# Reading a nanobody interface with a DUF1488 protein, one mutation at a time

The target is a DUF1488 family protein from Burkholderiales, and the sequence used here may be a single domain of it. The binder is a nanobody (VHH) of 120 residues.

Target sequence: MSDAPYFHDASGTVRFWVGVEGGNHVSASIGREALRYHFRAAEGVDSLETFGRHVPEIEAAVRRRLAQGAMEPVMLREHDMRVAEG

Starting nanobody: QWQLVESGGGLVQAGGSLRLSCTASGFTLSSYTNGWYRQTAGNEREWVALITPYGVAIYADSVKGRFTISRDNAKNTVYLQMNSLKPEDTAVYYCTATDSKPYEGEPKYWGQGTPVTVSS

In silico complex, binder last:
């Protein structure tokens, strides 16, 4: 079961869920700093706003981590957002 | 003293469209993340869409490309445009507003729900 993405103040992360095969979802998170650094978010724009503008890219990063054997919750770091050339 | 009132639900054939409206009183909708949830018979409520205070929309996978959330701040009203409806969209739809603290994504305000039936 998926739930709405939200910003978790205590951890400084956006928590969200990504659909996978079989109608299942895996839980994931991405930190405020990773969002700001990678997407060059303006000062004062909250993390959920930045997340919402980049959902496909962020979900793709989660799927890459799953393909590499990551287990939920998939906690994305800034370097997980980088796509290998080629 | 707060209130969320949904309208626009009804019976529609598969492939059809329906527009839900939700008007708030007692608080300013745009100060919150607004959302739509739905509940099918025998299941827990599931998230459908949200719109942030700055107008960024995010959708559940099952409705991406078919549903559009929007907000008219002057009317203190949030909308859900539902296109290409399928029988599995049959549910009671709830309007929500989520306090950014301390509920951590749990909606603070819920409407009464408006039923939507999509026939095949």
């Amino acid at each position: 079961m998926s739930d709405a993405p939200y910003f978790h103040d205590a951890s400084g992360t956006v928590r969200f869920w990504v659909g996978v095969e079989g109608g299942n979802h895996v839980s994931a998170s991405i930190g405020r700093e990773a969002l700001r650094y990678h997407f060059r978010a303006a000062e004062g724009v909250d993390s959920l706003e930045t997340f919402g503008r980049h959902v496909p890219e962020i979900e793709a990063a989660v799927r890459r981590r799953l393909a590499q054997g990551a287990m939920e919750p998939v906690m994305l770091r800034e370097h997980d957002m980088r796509v290998a050339e080629g | 003293q707060w209130q969320l009132v949904e309208s626009g639900g009804g019976l529609v054939q598969a492939g059809g469209s329906l527009r839900l409206s939700c008007t708030a009183s007692g608080f300013t909708l745009s100060s919150y993340t607004n959302g739509w949830y739905r509940q099918t018979a025998g299941n827990e409520r599931e998230w459908v869409a949200l719109i942030t205070p700055y107008g960024v929309a995010i959708y559940a996978d099952s409705v991406k490309g078919r549903f559009t959330i929007s907000r008219d701040n002057a009317k203190n009203t949030v909308y859900l445009q539902m296109n290409s409806l399928k029988p599995e969209d049959t549910a009671v739809y709830y309007c929500t507003a989520t306090d950014s603290k301390p509920y951590e994504g749990e909606p603070k305000y819920w409407g009464q729900g408006t039923p939507v039936t999509v026939s095949s």

Numbering is sequential along each chain and follows no antibody scheme. The site joins two parts of the target. One is the N-terminal loop, including Pro5, which leads into a strand at Tyr6 and Phe7. The other is a helical stretch carrying Leu48, Glu49, Phe51, Gly52 and Arg53, preceded by a loop containing Asp46.

In the starting complex, the nanobody's CDR2 meets the helical stretch through Thr52, Tyr54, Val56 and Ile58. Its Trp47 and Leu50 lie against the N-terminal loop, and Glu104 in CDR3 reaches target Tyr6 and His8.

All structures here are computed, and each effect on binding is a judgment drawn from a prediction of the interface, with nothing measured. Each mutant is ranked against the working design, meaning the best variant up to that point.

## 1. Ile58Asn

Ile58Asn is expected to hurt binding severely. In the starting design, this CDR2 isoleucine rests against target Pro5, Phe51 and Gly52, where the two parts of the site meet. With asparagine, the nanobody cannot be placed reliably on the target. A polar amide is probably a poor partner for this nonpolar patch, and Ile58 stays.

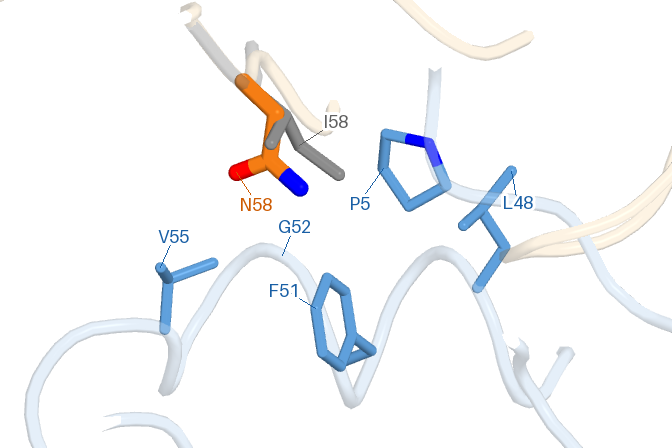
Ile58Asn is laid onto the earlier pose, with the old side chain in gray, the new one in orange and target residues, including Pro5, Phe51 and Gly52, in blue. Throughout, dashed lines are the polar contacts of just the one model drawn; the text follows the consensus of the predictions, so the two can differ.

## 2. Tyr54Arg

With Tyr54Arg, predicted affinity increases greatly. The CDR2 tyrosine lies against target Glu49 and hydrogen bonds to it through the backbone. Arginine also lies against Glu49 and forms a salt bridge with it. The gain could come from pairing opposite charges, from removing an aromatic ring from polar surroundings, or from both. This mutant becomes the working design.

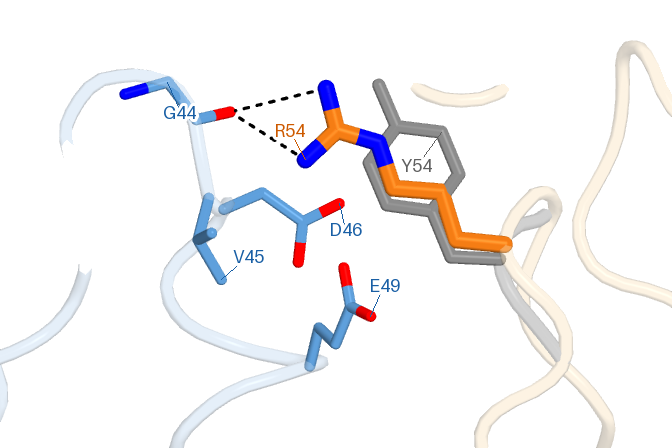
Tyr54Arg is shown beside target Val45, Asp46 and Glu49.

## 3. Ile58Leu

Predicted affinity is lower for Ile58Leu. Leucine touches the same target residues as isoleucine, Pro5, Phe51 and Gly52, so the contacts alone do not explain the drop. The two side chains are equal in size but branch at different carbons, which suggests that this patch is sensitive to shape as well as polarity. The working design keeps isoleucine.

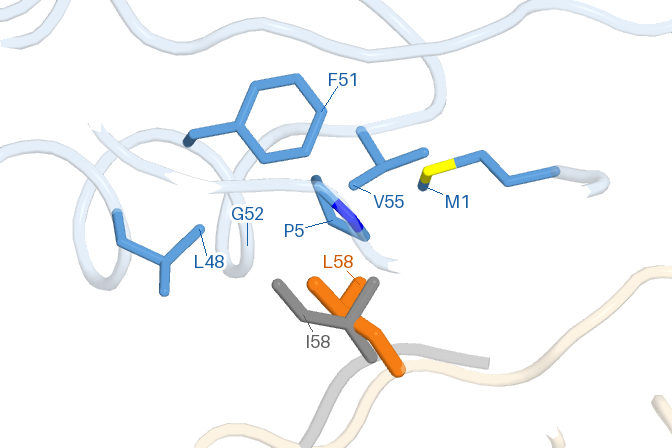
Ile58Leu appears among target residues that include Pro5, Phe51, Gly52 and Val55.

## 4. Arg54Leu

Arg54Leu is strongly disfavored by the calculation. The salt bridge to target Glu49 disappears, and leucine behaves much as the original tyrosine does, leaning on Glu49 and hydrogen bonding to it through the backbone. The resemblance suggests that a bulky hydrophobic group is unwelcome beside this carboxylate. Arg54 is retained.

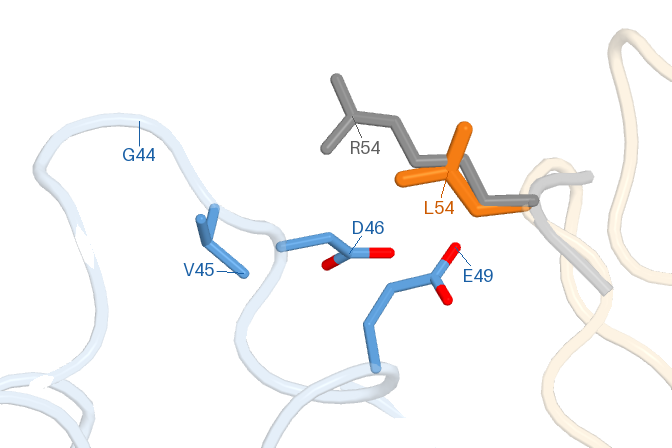
Arg54Leu is drawn with target Val45, Asp46 and Glu49.

## 5. Tyr103Phe

Tyr103Phe, in CDR3, decreases predicted affinity. The tyrosine only grazes target Tyr6, and phenylalanine has no consistent contact with the target. So faint a contact explains little, although the missing hydroxyl might matter to the conformation or solvation of the loop. The mutation is dropped.

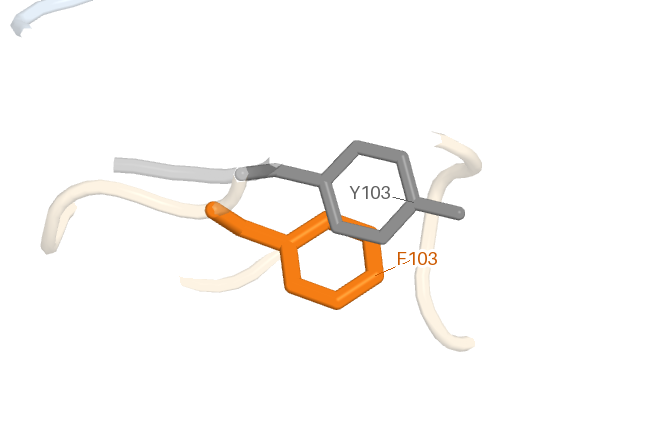
Tyr103Phe is shown with no target residue near enough to draw.

## 6. Arg54Gly

Arg54Gly leaves predicted affinity about the same. Glycine gives up the packing and the salt bridge with target Glu49 and makes only a backbone hydrogen bond to it, so the salt bridge appears dispensable. Arginine and glycine both fare far better than tyrosine or leucine, and the simplest inference is that avoiding hydrophobic bulk matters most here. With no clear gain from glycine, arginine stays.

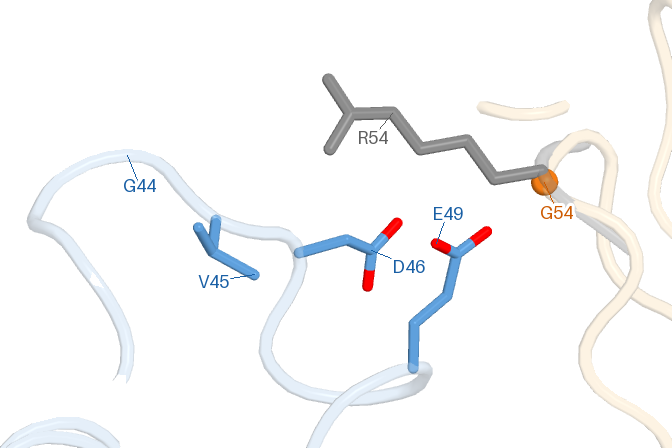
Arg54Gly is seen near target Val45, Asp46 and Glu49.

## 7. Ile58Asp

Predicted affinity decreases sharply with Ile58Asp. Isoleucine's fit against target Pro5, Phe51 and Gly52 gives way to a complex too uncertain to read contacts from. Burying a carboxylate on this patch would strip away its water without supplying a partner, a likely cost that agrees with the asparagine result. Ile58 remains.

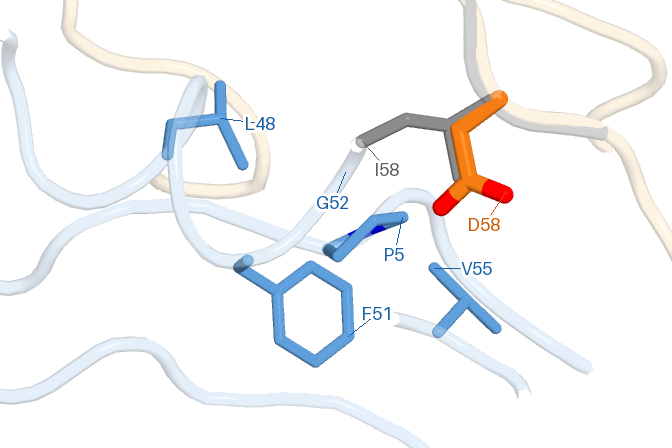
Ile58Asp is overlaid on the earlier pose, next to target Pro5, Phe51 and Gly52.

## 8. Ala57Leu

Ala57Leu is expected to hurt binding a great deal. Both alanine and leucine at this CDR2 position merely brush target Gly52, so the contacts do not account for the loss. One possibility is that the larger hydrophobic side chain disturbs the segment that presents the nanobody's Val56 and Ile58. Alanine is kept.

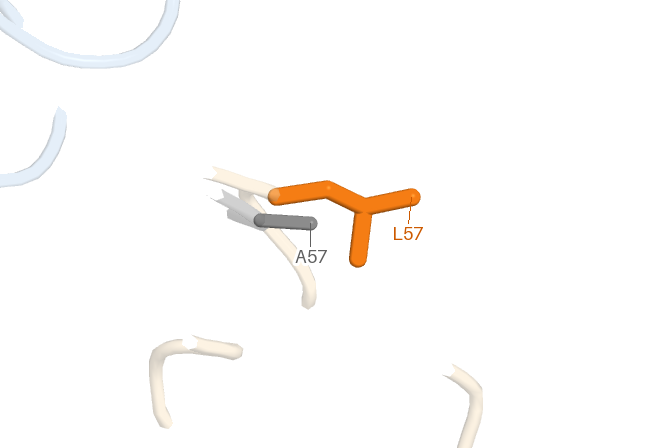
Ala57Leu appears without target residues, as none lies close enough.

## 9. Val56Asn

The calculation disfavors Val56Asn. The CDR2 valine sits against target Glu49, Gly52 and Arg53. Asparagine still touches Gly52 and Arg53, and it hydrogen bonds to both the backbone and the side chain of Glu49. Elsewhere, the nanobody's Ile58 gains contact with target Val55, while its Arg54 loses the salt bridge to Glu49. The new hydrogen bonds apparently fail to repay the loss of valine's nonpolar fit, and valine stays.

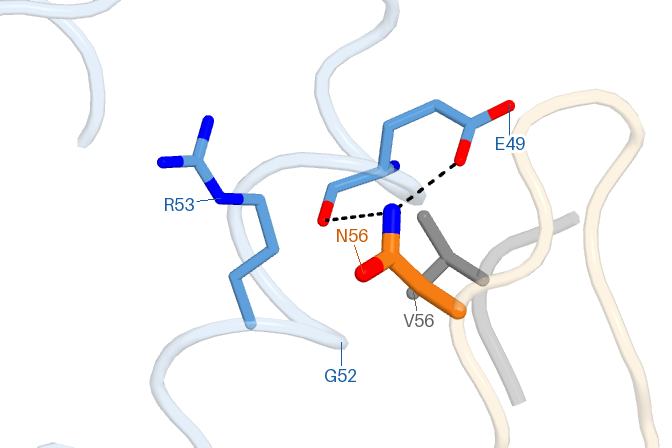
Val56Asn is shown against target Glu49, Gly52 and Arg53.

## 10. Thr33Glu

For Thr33Glu, in CDR1, predicted affinity is much lower. Threonine makes only a glancing contact with target Leu48, yet the glutamate mutant has no dependable binding arrangement. A longer, charged side chain may crowd that leucine or be repelled by the acidic residues of the site. The mutation is not carried forward.

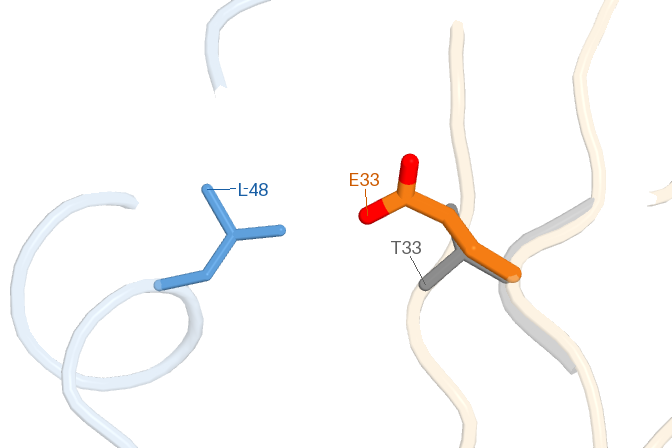
Thr33Glu is placed on the earlier pose beside target Leu48.

## 11. Val56Glu

Val56Glu brings a large decrease in predicted affinity. Valine's partners are target Glu49, Gly52 and Arg53, whereas the mutant's placement is too doubtful to assign any. A glutamate could in principle pair with Arg53, but it would also bring negative charge toward Glu49 and extra length against the helix. Either may contribute, and Val56 is retained.

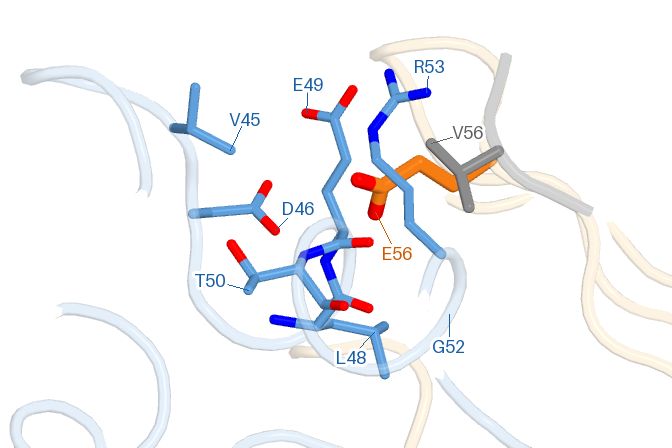
Val56Glu is superimposed on the earlier pose near target Asp46, Glu49, Gly52 and Arg53.

## 12. Val56His

Val56His is heavily disfavored by the calculation. No trustworthy complex emerges to replace valine's packing against target Glu49, Gly52 and Arg53. Because Gly52 has no side chain, a small residue can approach the helix closely there, and a polar imidazole ring may be too wide to do so. The working design is unchanged.

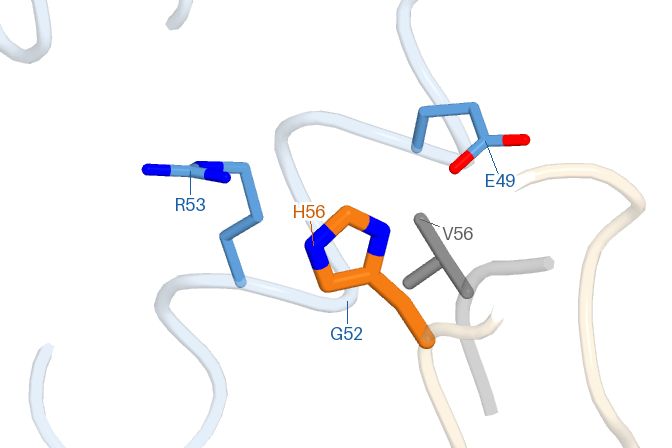
Val56His is drawn alongside target Glu49, Gly52 and Arg53.

## 13. Val56Tyr

Predicted affinity is far lower with Val56Tyr. Where valine nestles among target Glu49, Gly52 and Arg53, tyrosine leaves the nanobody without a well-defined position. Glutamate, histidine and tyrosine differ in chemistry, but all are larger than valine and all fare worse than the more compact asparagine. That pattern points to limited room, and valine stays.

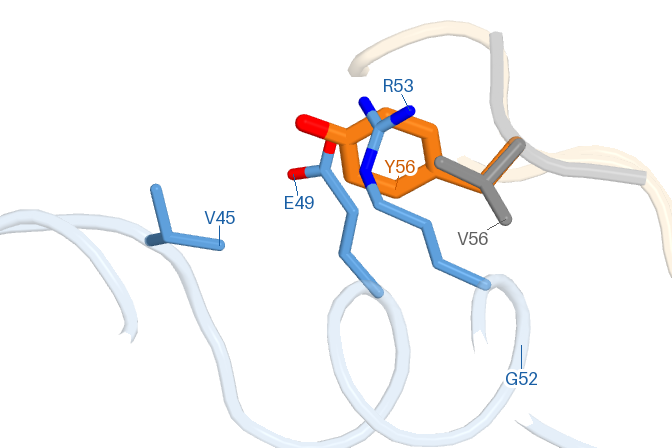
Val56Tyr is laid over the earlier pose with target Glu49, Gly52 and Arg53.

## 14. Ala57Asp

Ala57Asp is expected to make little difference to binding. Alanine's faint contact with target Gly52 is lost, and aspartate finds no lasting partner. A charge may be tolerated here because it stays out of the interface, though the contacts leave open why leucine is so costly at the same position. The working design keeps alanine.

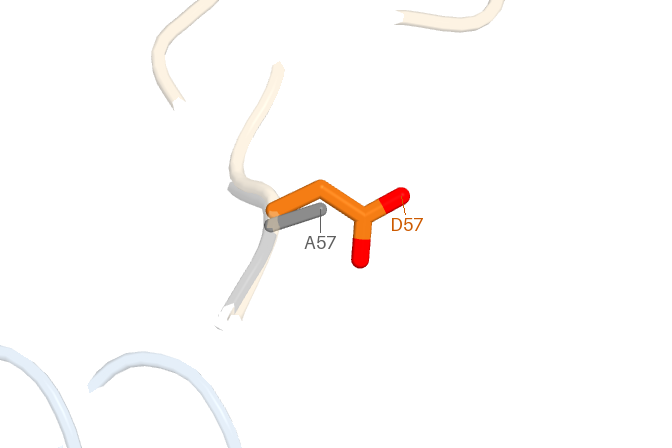
Ala57Asp is pictured with no target residue within drawing range.

## 15. Pro102Asp

With Pro102Asp, in CDR3, predicted affinity is essentially unchanged. Proline lightly touches target Phe7 and Asp9, while aspartate holds no stable contact. The nanobody's Arg54 also loses its salt bridge to target Glu49, another hint that this pairing contributes little. The mutation is not adopted.

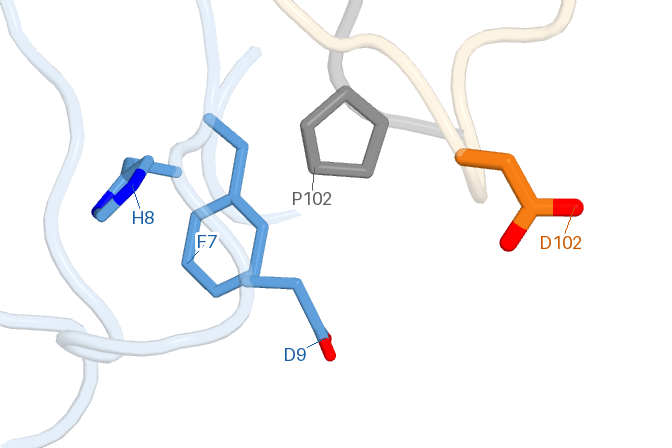
Pro102Asp is shown near target Phe7, His8 and Asp9.

## 16. Pro102Gly

Pro102Gly is expected to help binding. The residue itself only trades marginal contacts with target Phe7 and Asp9 for equally marginal ones with Tyr6 and Leu48. Its neighbors change more: the nanobody's Lys101 now packs against target Phe7 and forms a backbone-to-backbone hydrogen bond with it, and Glu104 gains packing against target Tyr6.

Glycine's conformational freedom plausibly lets CDR3 settle along the target strand. Removing proline seems insufficient in itself, since aspartate brings no gain. This mutant becomes the working design.

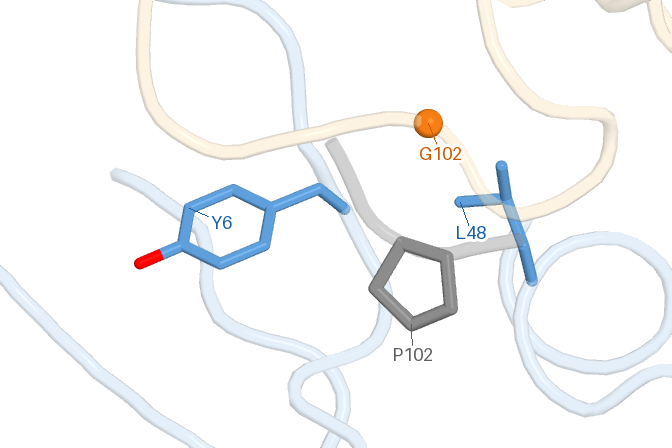
Pro102Gly is shown with target Tyr6 and Leu48, the earlier nanobody laid onto the new pose.

## 17. Pro53Arg

Pro53Arg is neither clearly favored nor disfavored by the calculation. The CDR2 proline has no regular target contact, whereas arginine forms a salt bridge with target Asp46 and a backbone hydrogen bond to Glu49. Meanwhile, the nanobody's Glu104 loses its packing against target Tyr6. These changes may cancel, or the new salt bridge may be worth little in competition with water. Proline stays.

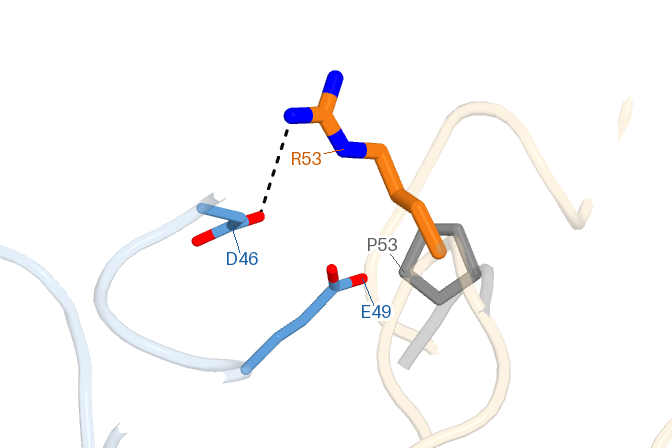
Pro53Arg appears beside target Asp46 and Glu49.

## 18. Tyr59Trp

Predicted affinity decreases with Tyr59Trp. The CDR2 tyrosine just reaches target Met1, and tryptophan makes no persistent contact. The contacts offer little explanation, though the larger ring may sit less comfortably against the nanobody itself. Tyr59 is kept.

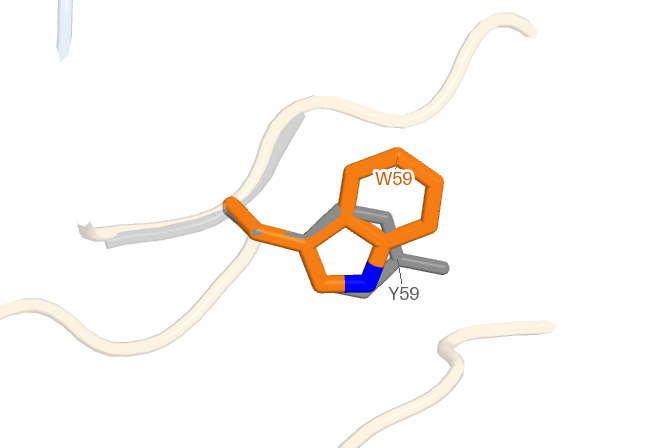
Tyr59Trp is displayed with no target residue close enough to include.

## What this target wants from a binder

The best design of the series is mutant 16, which carries Tyr54Arg and Pro102Gly. Its predicted affinity is far higher than that of the start, and its interface is modelled with confidence.

Final nanobody: QWQLVESGGGLVQAGGSLRLSCTASGFTLSSYTNGWYRQTAGNEREWVALITPRGVAIYADSVKGRFTISRDNAKNTVYLQMNSLKPEDTAVYYCTATDSKGYEGEPKYWGQGTPVTVSS

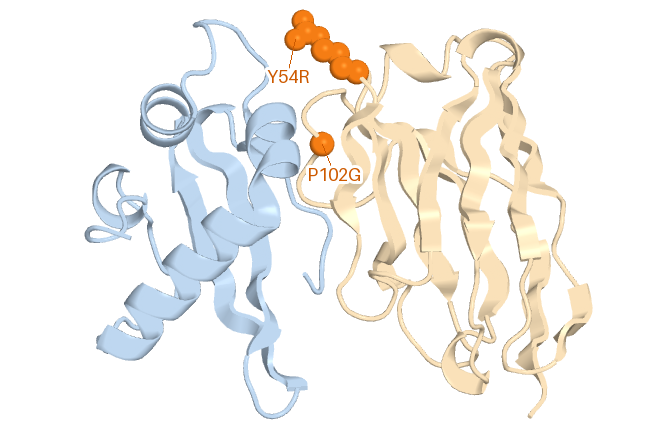
The final complex shows the target in pale blue and the nanobody in pale orange, with orange spheres marking Tyr54Arg and Pro102Gly.

The predictions favor a compact nonpolar center in CDR2. The nanobody's Ile58 covers target Met1, Pro5, Phe51 and Gly52, while Val56 lies against target Glu49, Gly52 and Arg53. Both beta-branched residues outrank every replacement tried. Polar side chains are disfavored at either position, as are larger ones at 56 and even leucine at 58. The nanobody's Trp47 and Leu50 on target Pro5, Thr52 on Leu48 and Asp61 on Met1 extend this surface, although no mutant tests them.

Beside target Glu49, the calculation prefers arginine or glycine at nanobody position 54 to tyrosine or leucine, which argues against hydrophobic bulk there. In CDR3 it favors glycine at 102, apparently because Lys101 can then pair its backbone with target Phe7.

Nanobody positions with little direct contact still call for care, since the predictions favor Thr33 over glutamate, Ala57 over leucine, Tyr59 over tryptophan and Tyr103 over phenylalanine. Added polar contacts at 53 and 56 bring no predicted gain. Overall, the predictions favor preserving the close fit of Val56 and Ile58, keeping large hydrophobic groups away from 54 and 57, and giving CDR3 the freedom to meet the target strand.